Target, a phage tail assembly protein from Enterocloster: MGDKTQNETKKESSEAKKDWKIITLKKPVEYQGMEVKEIDLGKLEDLTAQDMNNAYDTYYALGGNRQIMQESTLLFAQIMAAQVTGYQIEVFERMGAKDAMCLKNRVYRFFFLEE

Starting binder, a nanobody of 114 residues: QVQLQESGGGLVQAGGSLRLSCAASGSTSPIFQAGWYRQAPGKQREFVAISTFVTTRYAGSVKGRFTISRDNAKNTVYLQMNSLEPEDTAVYYCNVLMGARSYWGQGTQVTVSA

Predicted structure:
């Protein structure tokens, strides 16, 4: 029966928030002379409603499926990552599939599972 | 078909300034991402700057001297280059993601003399 480690709980919560928004790629991506090893989604916290409207417009321009919730798609997650990291969207298109699914899940977690 | 028109390059003395422009035409879609890259003779193309709706990012070698900006109404991207050094000599290329595709400019020469 344990006990308590409130300082560790605060530390873990802070580290978990940082850790889960930073994705270390299993397969680094090379694009236009850059090697991308990690995706830092921390600036998702800085998004505004206008930024979301711009992302919706971009989703449709890139051929996103209009008949499903776009926020549940990989394409939407790639758009959000490109917006907040400043990497070209082609970097996210070249990710290995496991890294891409990880990205999709982390972006979804940010918008729908974190309070 | 999207067309990119780059301008603003040329010859300048060290310490001087240039402003590059990249105007996109042929689409009503907004520019999602816009960036600048450069290639010096005998070197690989390297990243210079990028702008999204949310953030900007700069190569370390130009941070503080170069500023990327955009005019969304004109679908135009700018690179203000201050305190130019001979090492900045290169062909500068703009890259935009607009609509469903990424587009590259033909390049504009920037030459910085000592």
């Amino acid at each position: 029966m344990g006990d308590k480690t409130q300082n560790e709980t605060k530390k873990e919560s802070s580290e978990a928030k940082k850790d889960w928004k930073i994705i270390t790629l299993k397969k680094p991506v090379e694009y236009q002379g850059m090697e991308v090893k990690e995706i830092d989604l921390g600036k998702l916290e800085d998004l505004t409603a206008q930024d979301m409207n711009n992302a919706y417009d971009t989703y449709y321009a890139l051929g996103g499926n209009r008949q499903i919730m776009q926020e549940s798609t990989l394409l939407f997650a790639q758009i959000m990552a490109a917006q907040v990291t400043g990497y070209q969207i082609e970097v996210f298109e070249r990710m290995g599939a496991k890294d891409a699914m990880c990205l999709k899940n982390r972006v979804y977690r940010f918008f729908f599972l974190e309070e | 078909q999207v067309q990119l028109q780059e301008s603003g390059g040329g010859l300048v003395q060290a310490g001087g300034s240039l402003r590059l422009s990249c105007a996109a035409s042929g689409s009503t879609s907004p520019i999602f991402q816009a960036g600048w890259y450069r290639q010096a003779p005998g070197k690989q193309r390297e990243f210079v700057a990028i702008s999204t709706f949310v953030t900007t990012r700069y190569a370390g070698s130009v941070k503080g001297r170069f500023t990327i900006s955009r005019d969304n109404a004109k679908n135009t991207v700018y690179l203000q280059m201050n305190s130019l050094e001979p090492e900045d000599t290169a062909v500068y290329y703009c890259n935009v993601l607009m609509g469903a595709r990424s587009y590259w400019g033909q390049g504009t020469q920037v030459t910085v003399s000592a």

The site on the target combines a helical surface, including Asn54, Thr58, Gln83 and Val84, with a loop running from Gly86 to Gln88. Ile89 and Glu90 follow that loop, and Gln32 and Met34 contribute from another stretch of the chain. Numbering is sequential along each chain, so the nanobody's numbers do not follow an antibody scheme.

The starting binder meets this site with Phe32 and Gln33 in CDR1, several CDR2 residues between Ile50 and Arg57, and Leu97 and Ser102 in CDR3. Its framework adds the aromatic residues Tyr37, Phe47 and Trp104. All structures and outcomes here are computed predictions, not measurements of binding. Each trial makes substitutions in the best design so far, called the incumbent.

## Trial 1: positions 32 and 52

The binder changes phenylalanine 32 to leucine and threonine 52 to leucine. By the model's reckoning, this variant is a far weaker binder than the starting design, which remains the incumbent.

Phe32 originally rests against the target's Thr58, Ile79, Ala82 and Gln83, while Thr52 hydrogen-bonds to the backbone of that glutamine. Leucine supplies neither a broad ring nor a hydroxyl. Either loss could matter, but the variant cannot be placed reliably on the target, so its contacts are unknown.

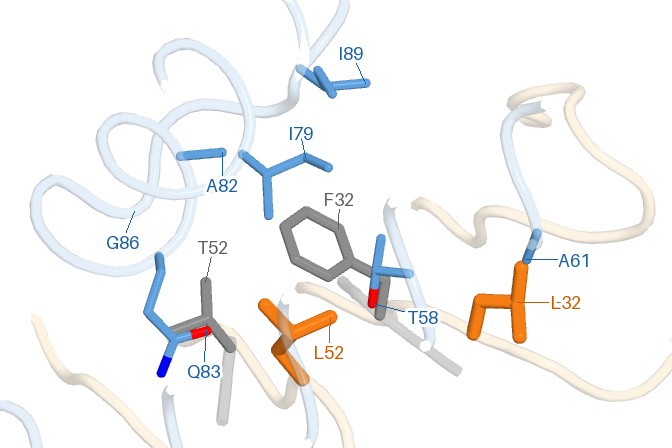
Phenylalanine 32 to leucine and threonine 52 to leucine near target Thr58, Ile79 and Gln83, with old side chains gray, new ones orange and target residues blue. Here and below, any dashes link polar atoms that lie close in one sampled model; the discussion ignores those that don't recur across predictions.

## Trial 2: positions 53 and 57

With phenylalanine 53 to tryptophan and arginine 57 to glutamine, engagement with the target likely fades sharply, and neither substitution is kept.

In the incumbent, Phe53 lies against target Asn54. Arg57 packs along target Gly86 and Tyr87 and hydrogen-bonds to the Gly86 backbone. A larger ring might crowd the helix, and glutamine might fall short of the loop, but no dependable arrangement emerges to test either idea.

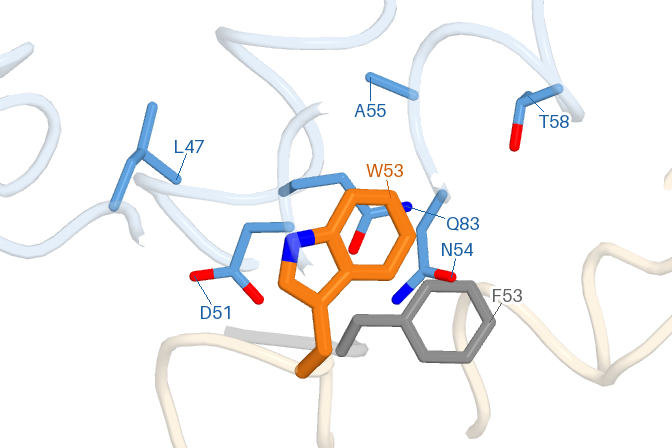
Phenylalanine 53 to tryptophan, with target Asp51, Asn54 and Gln83.

## Trial 3: positions 100 and 101

The substitutions are alanine 100 to proline and arginine 101 to glycine. Predicted recognition of the target improves, and this variant becomes the incumbent.

Pro100 only grazes target Ala61 and Leu62, as alanine does. Gly101 brushes Leu62, whereas the arginine has no steady partner. Elsewhere, binder Arg45 gains a hydrogen bond to target Gln32. Proline restricts a backbone and glycine permits unusual turns, so the pair may help CDR3 take a suitable shape. Their separate contributions are unknown.

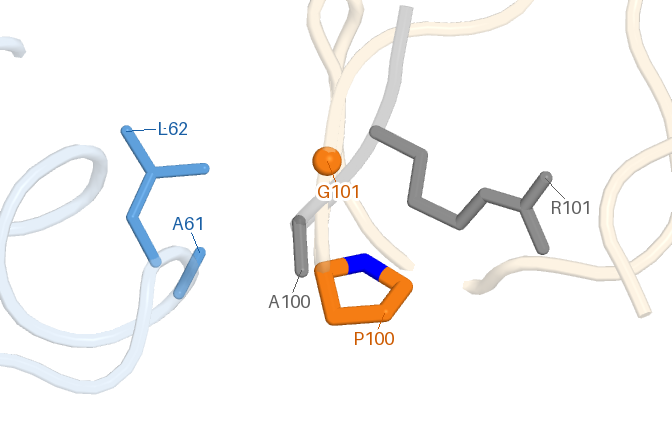
Alanine 100 to proline and arginine 101 to glycine, with target Ala61 and Leu62.

## Trial 4: positions 50 and 101

Isoleucine 50 to valine comes with glycine 101 to lysine. The model rates the variant a weaker binder, so the incumbent stands.

Ile50 spans target Gly86 and Gln88, but the shorter valine reaches only Gly86. Lys101 stays marginal beside target Leu62. The binder also loses the Arg57 bond to Gly86 and the packing of Leu97 against Leu62, suggesting that the changes unsettle their neighbours.

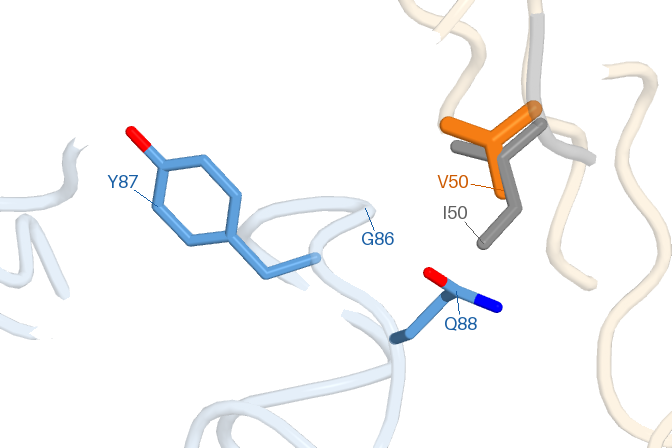
Isoleucine 50 to valine, with target Gly86, Tyr87 and Gln88.

## Trial 5: positions 57 and 101

After arginine 57 to serine and glycine 101 to phenylalanine, engagement likely falls far below the incumbent's.

Serine only skims target Thr85 and Gly86, without arginine's backbone bond or its contact with Tyr87. Phe101 finds no lasting partner, so its hydrophobic ring appears to buy nothing. Binder Arg45 and Leu97 also let go of target Gln32 and Leu62, respectively.

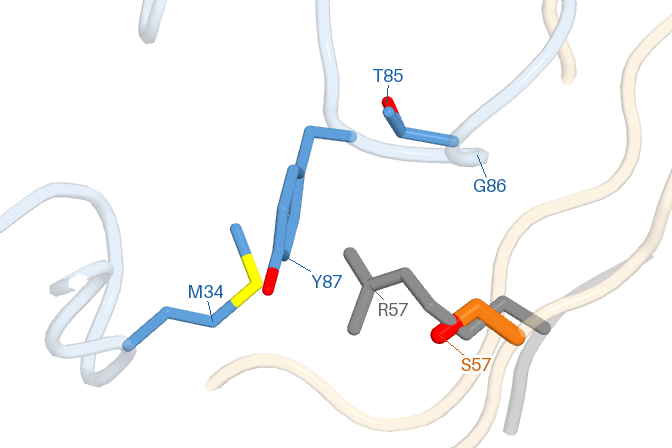
Arginine 57 to serine, with target Thr85, Gly86 and Tyr87.

## Trial 6: positions 57 and 101

This trial changes arginine 57 to phenylalanine and glycine 101 to alanine. Recognition is predicted to be poorer than in the incumbent.

Phe57 lies against target Lys43, Val84, Thr85 and Gly86, while Ala101 merely brushes target Leu62. The ring cannot replace arginine's hydrogen bond, and bonds from binder Gln33 to target Ile89 and from binder Thr55 to target Lys43 also disappear. Broader packing seems not to repay these losses.

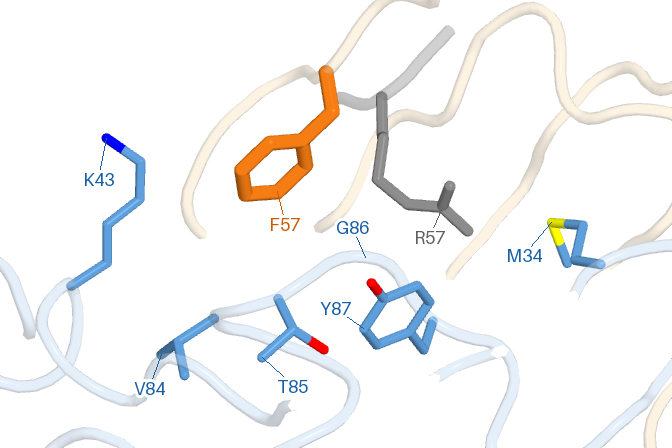
Arginine 57 to phenylalanine, with target Lys43, Val84, Thr85 and Gly86.

## Trial 7: positions 33 and 95

Glutamine 33 to aspartate and asparagine 95 to glutamine give, by the model's reckoning, a far weaker binder than the incumbent.

Gln33 normally hydrogen-bonds to the target backbone at Tyr87 and Ile89, and Asn95 bonds to target Gln88. The variant's placement is too uncertain to assign contacts. Hydrogen bonds demand precise geometry, so shortening and charging one side chain while lengthening the other plausibly disrupts this network.

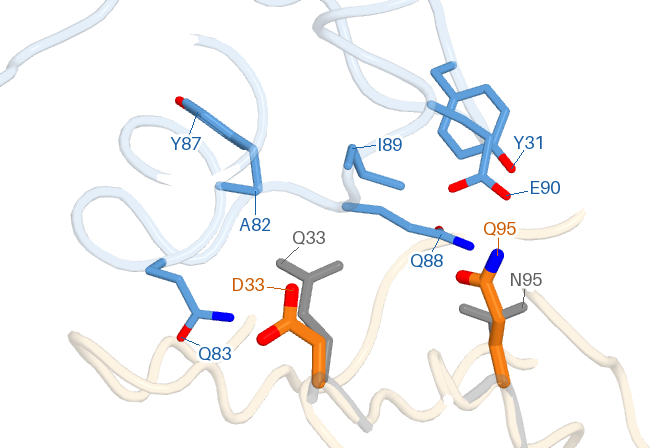
Glutamine 33 to aspartate and asparagine 95 to glutamine, laid onto the earlier design's pose beside target Tyr87, Gln88 and Ile89.

## Trial 8: positions 33 and 102

Glutamine 33 to methionine is paired with serine 102 to histidine. Engagement likely fades relative to the incumbent.

Met33 touches target Ala82 but gives up the backbone bonds to Tyr87 and Ile89. His102 leans on target Ile89 and Glu90 in place of serine's hydrogen bond to Glu90. Both positions trade polar bonding for packing, apparently a poor exchange overall.

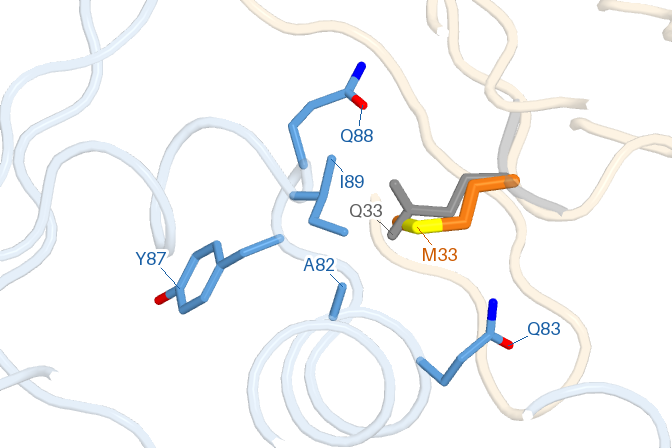
Glutamine 33 to methionine, with target Ala82, Tyr87 and Ile89.

## Trial 9: positions 53 and 99

With phenylalanine 53 to tyrosine and glycine 99 to leucine, predicted recognition is poorer than the incumbent's.

Tyr53 preserves the packing against target Asn54 and Gln83, along with the bond from its own backbone to Gln83. Leu99 makes fuller contact with target Ala61 than glycine does. These contacts do not explain the decline.

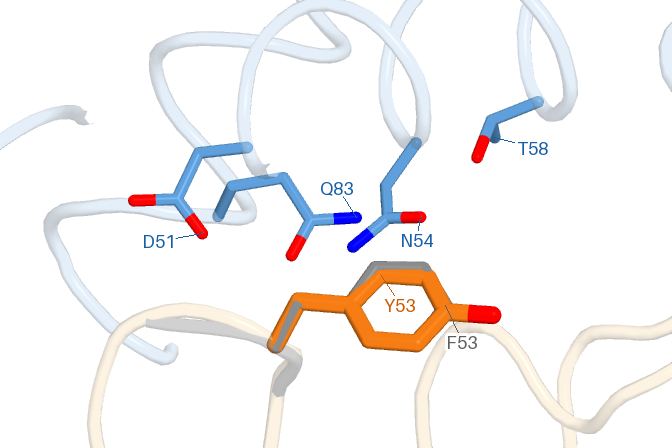
Phenylalanine 53 to tyrosine, with target Asn54 and Gln83.

## Trial 10: positions 57 and 97

The substitutions are arginine 57 to tyrosine and leucine 97 to threonine. The model expects weaker binding than from the incumbent.

Tyr57 packs along target Val84 to Gly86 and bonds to the backbone of Val84 instead of Gly86. Leu97 sits against target Leu62 and Ile89, whereas the smaller, polar threonine scarcely reaches Ile89 and Glu90. Binder Val54 also loses target Val84, and binder Thr55 its bond to target Lys43. The cost could arise in either loop.

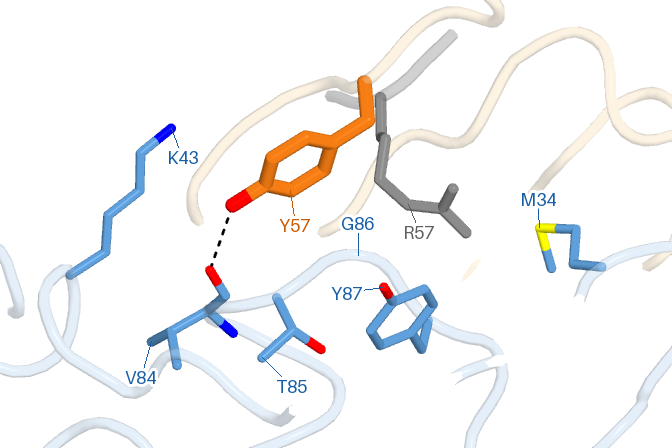
Arginine 57 to tyrosine, with target Val84, Thr85 and Gly86.

## Trial 11: positions 57 and 99

Arginine 57 to methionine comes with glycine 99 to tryptophan. Engagement likely drops steeply, leaving the incumbent in place.

Methionine retains contact with target Tyr87 but lacks the polar tip that bonds to Gly86. Trp99 packs against target Ala61 and bonds to its backbone, where glycine hardly touches. Those gains may be outweighed by the missing arginine, or by the strain of replacing a loop glycine.

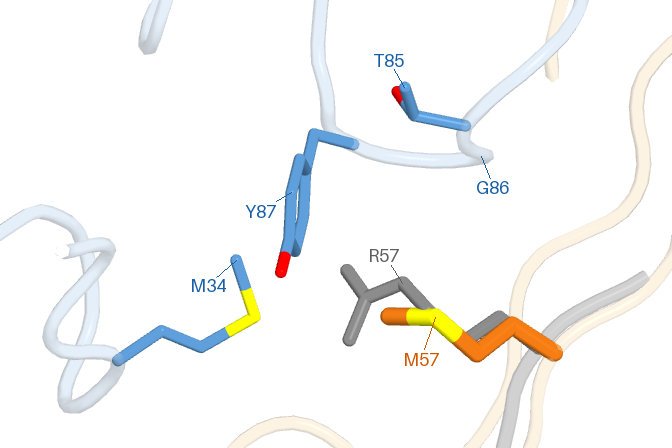
Arginine 57 to methionine, with target Gly86 and Tyr87.

## Trial 12: positions 50 and 54

After isoleucine 50 to asparagine and valine 54 to tryptophan, modelled recognition is poorer than in the incumbent.

Asn50 keeps target Gln88 and bonds to the Gly86 backbone. Trp54 keeps target Leu47 and Gln83 but exchanges Asp51 and Val84 for Asp46. Binder Thr55 gains bonds to the target backbone, while binder Gln33 loses its bond to target Tyr87 and binder Phe53 parts from Gln83. The pattern suggests that CDR2 shifts at the expense of existing contacts.

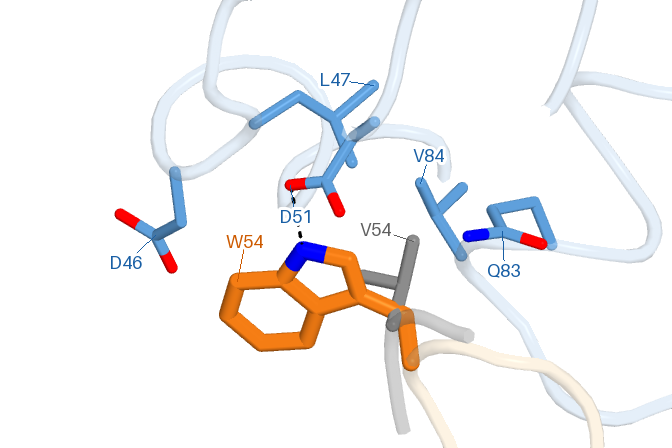
Valine 54 to tryptophan, with target Asp46, Leu47 and Gln83.

## Trial 13: positions 53 and 57

Phenylalanine 53 to tyrosine and arginine 57 to tyrosine now appear together. By the model's reckoning, they make a weaker binder than the incumbent.

Tyr53 keeps target Asn54 and its bond to Gln83 but stops packing against that glutamine. Tyr57 again bonds to target Val84 instead of Gly86. Binder Gln33 loses its bond to target Ile89, and binder Ile50 loses target Gln88, which suggests a poorer fit around the target loop.

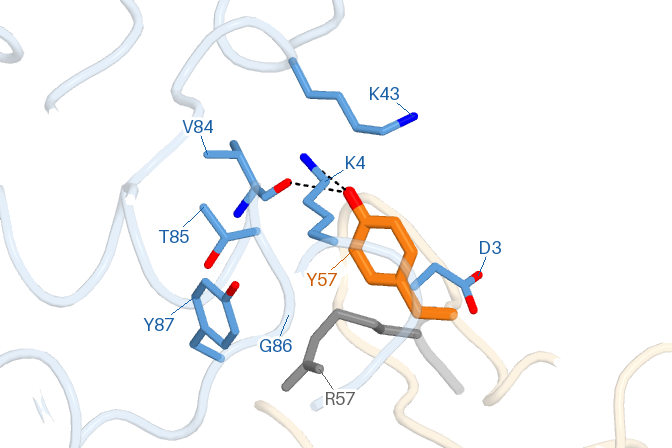
Arginine 57 to tyrosine, with target Lys43, Val84 and Thr85.

## Trial 14: positions 55 and 102

With threonine 55 to tyrosine and serine 102 to histidine, engagement likely weakens greatly against the incumbent.

Tyr55 replaces a hydrogen bond to target Lys43 with packing across Lys43, Val84, Thr85 and Gly86. His102 contacts target Ile89 and Glu90, this time preserving a bond to Glu90. The contacts alone do not account for so large a decline, although excess bulk is a possibility.

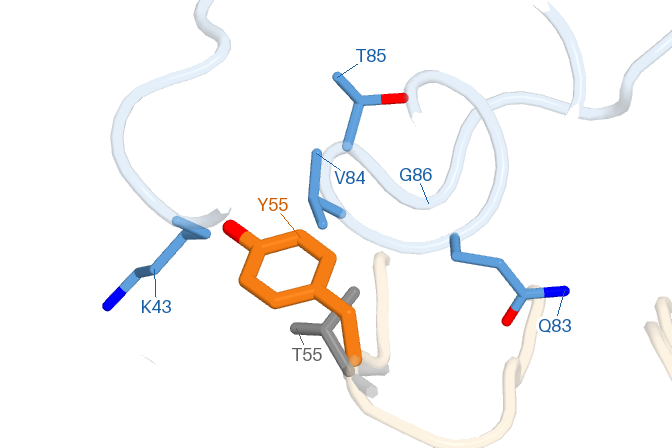
Threonine 55 to tyrosine, with target Lys43, Val84, Thr85 and Gly86.

## Trial 15: positions 57 and 97

This trial changes arginine 57 to isoleucine and leucine 97 to alanine. Predicted recognition falls below the incumbent's.

Ile57 makes only glancing contact with target Thr85 and Gly86, and Ala97 no longer reaches target Leu62 or Ile89. Binder Gln33 swaps its backbone partner Ile89 for Gly86, and the framework loses some packing against target Gln32 and Met34. Both new side chains seem too short for their predecessors' roles.

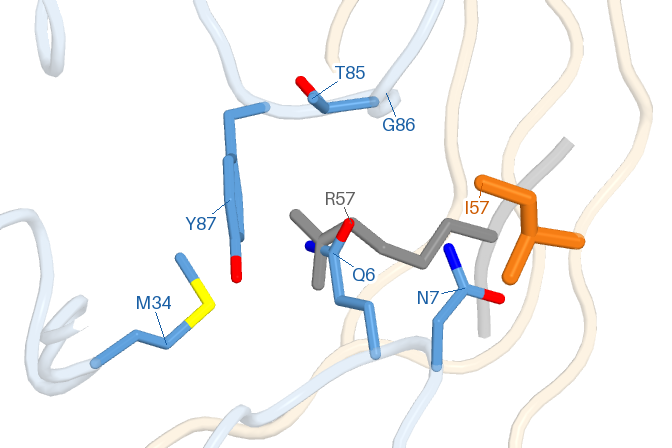
Arginine 57 to isoleucine, with target Thr85, Gly86 and Tyr87.

## Trial 16: positions 32 and 53

Phenylalanine 32 to histidine joins phenylalanine 53 to threonine. The model judges this a far weaker binder than the incumbent.

In the incumbent, Phe32 covers target Asp57, Thr58 and Ala61, and Phe53 covers target Asn54 and Gln83. His32 instead packs against and bonds to Asn54, while Thr53 bonds to target Asp51 and Gln83. Binder Gln33 loses its bonds to target Tyr87 and Ile89. The new polar contacts apparently cannot replace those bonds and the aromatic packing.

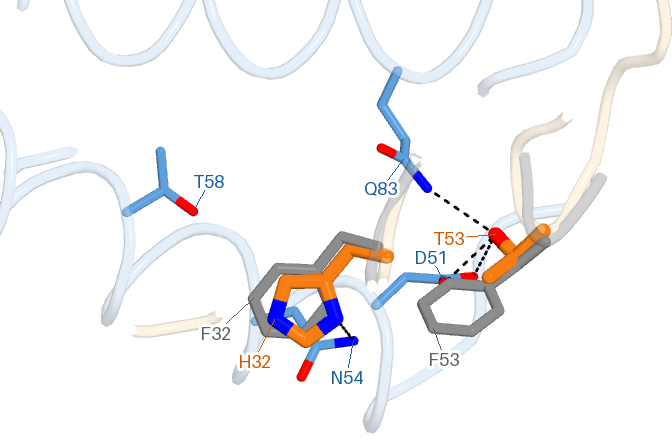
Phenylalanine 32 to histidine and phenylalanine 53 to threonine, with the old binder laid onto the new pose near target Asp51, Asn54 and Gln83.

## Trial 17: positions 54 and 97

After valine 54 to aspartate and leucine 97 to phenylalanine, engagement likely fades severely, and the incumbent stays.

Val54 nestles among target Leu47, Asp51, Gln83 and Val84, while Leu97 meets target Leu62 and Ile89. The variant has no trustworthy placement. Putting a negative charge beside Asp51 and hydrophobic side chains could be costly, but the larger ring at binder position 97 may also contribute.

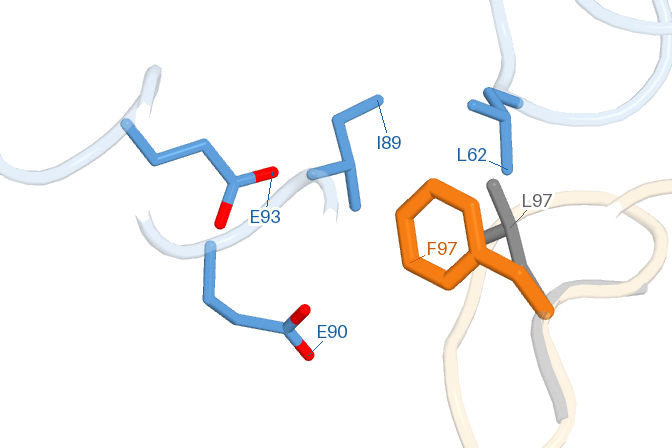
Leucine 97 to phenylalanine, laid onto the earlier design's pose near target Leu62, Ile89 and Glu90.

## Trial 18: positions 54 and 55

The substitutions are valine 54 to isoleucine and threonine 55 to valine. Predicted recognition improves over the incumbent, and both are carried forward.

Ile54 keeps target Leu47, Asp51, Gln83 and Val84 with a slightly larger side chain. Val55 replaces threonine's hydroxyl with a methyl, trading the bond to target Lys43 for packing against Lys43 and Val84. Binder Phe32 gains target Asn54 and Ala55, although binder Arg57 stops packing against target Gly86. Together, the substitutions may fill this partly hydrophobic patch more snugly.

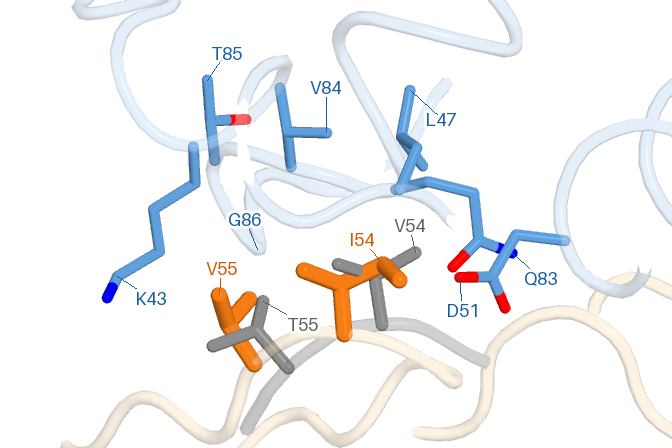
Valine 54 to isoleucine and threonine 55 to valine, with target Lys43, Leu47, Asp51 and Val84.

## Trial 19: positions 97 and 99

Leucine 97 to phenylalanine and glycine 99 to serine give, by the model's reckoning, a weaker binder than the new incumbent.

Phe97 adds target Glu90 to leucine's partners, Leu62 and Ile89, and Ser99 bonds to the backbone of target Ala61. Binder Phe32, however, trades target Asn54 and Ala55 for Ala82 and Ile89 and loses its backbone bond to Gln83. Local gains in CDR3 may therefore disturb CDR1.

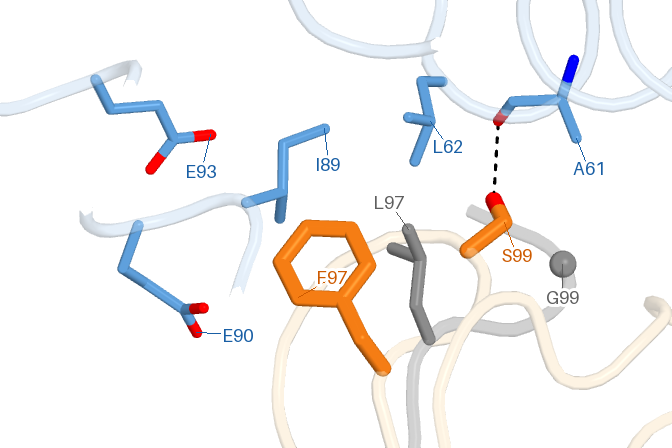
Leucine 97 to phenylalanine and glycine 99 to serine, with target Ala61, Leu62, Ile89 and Glu90.

## The resulting design

The best design is that of trial 18, carrying valine 54 to isoleucine, threonine 55 to valine, alanine 100 to proline and arginine 101 to glycine. It is predicted to be far better than the start, with moderate confidence in its modelled interface.

Its sequence is: QVQLQESGGGLVQAGGSLRLSCAASGSTSPIFQAGWYRQAPGKQREFVAISTFIVTRYAGSVKGRFTISRDNAKNTVYLQMNSLEPEDTAVYYCNVLMGPGSYWGQGTQVTVSA

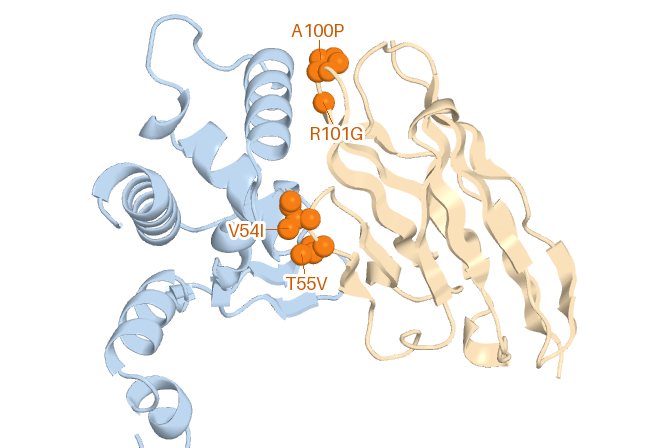
The whole final complex, with the target pale blue, the binder pale orange and side chains that differ from the start as orange spheres.

## What the predictions favor

Because substitutions come in pairs, preferences at single positions are inferences. Along the target's stretch from Gly86 to Glu90, the predictions favor well-placed polar groups: binder Arg57 and Gln33 for the backbone, Asn95 and Tyr37 for Gln88, and Ser102 for Glu90. Every variant replacing Arg57 or Gln33 fares worse.

Against the helices, they favor the binder's phenylalanines at 32 and 53, with Thr52 bonding to target Gln83. Medium-sized aliphatic side chains suit the nearby patches: binder Ile54 and Val55 around target Val84, binder Ile50 against target Gly86 and Gln88, and binder Leu97 against target Leu62 and Ile89. In CDR3, they favor Gly99, Pro100 and Gly101, probably for loop shape more than contact.

The predictions argue against large rings at binder positions 54 and 55, a negative charge at 54, shorter side chains at 50 and 97, and replacing those CDR3 glycines. Added contacts often accompany worse outcomes here, so the favored changes are modest ones that preserve the hydrogen bonds to the target's backbone.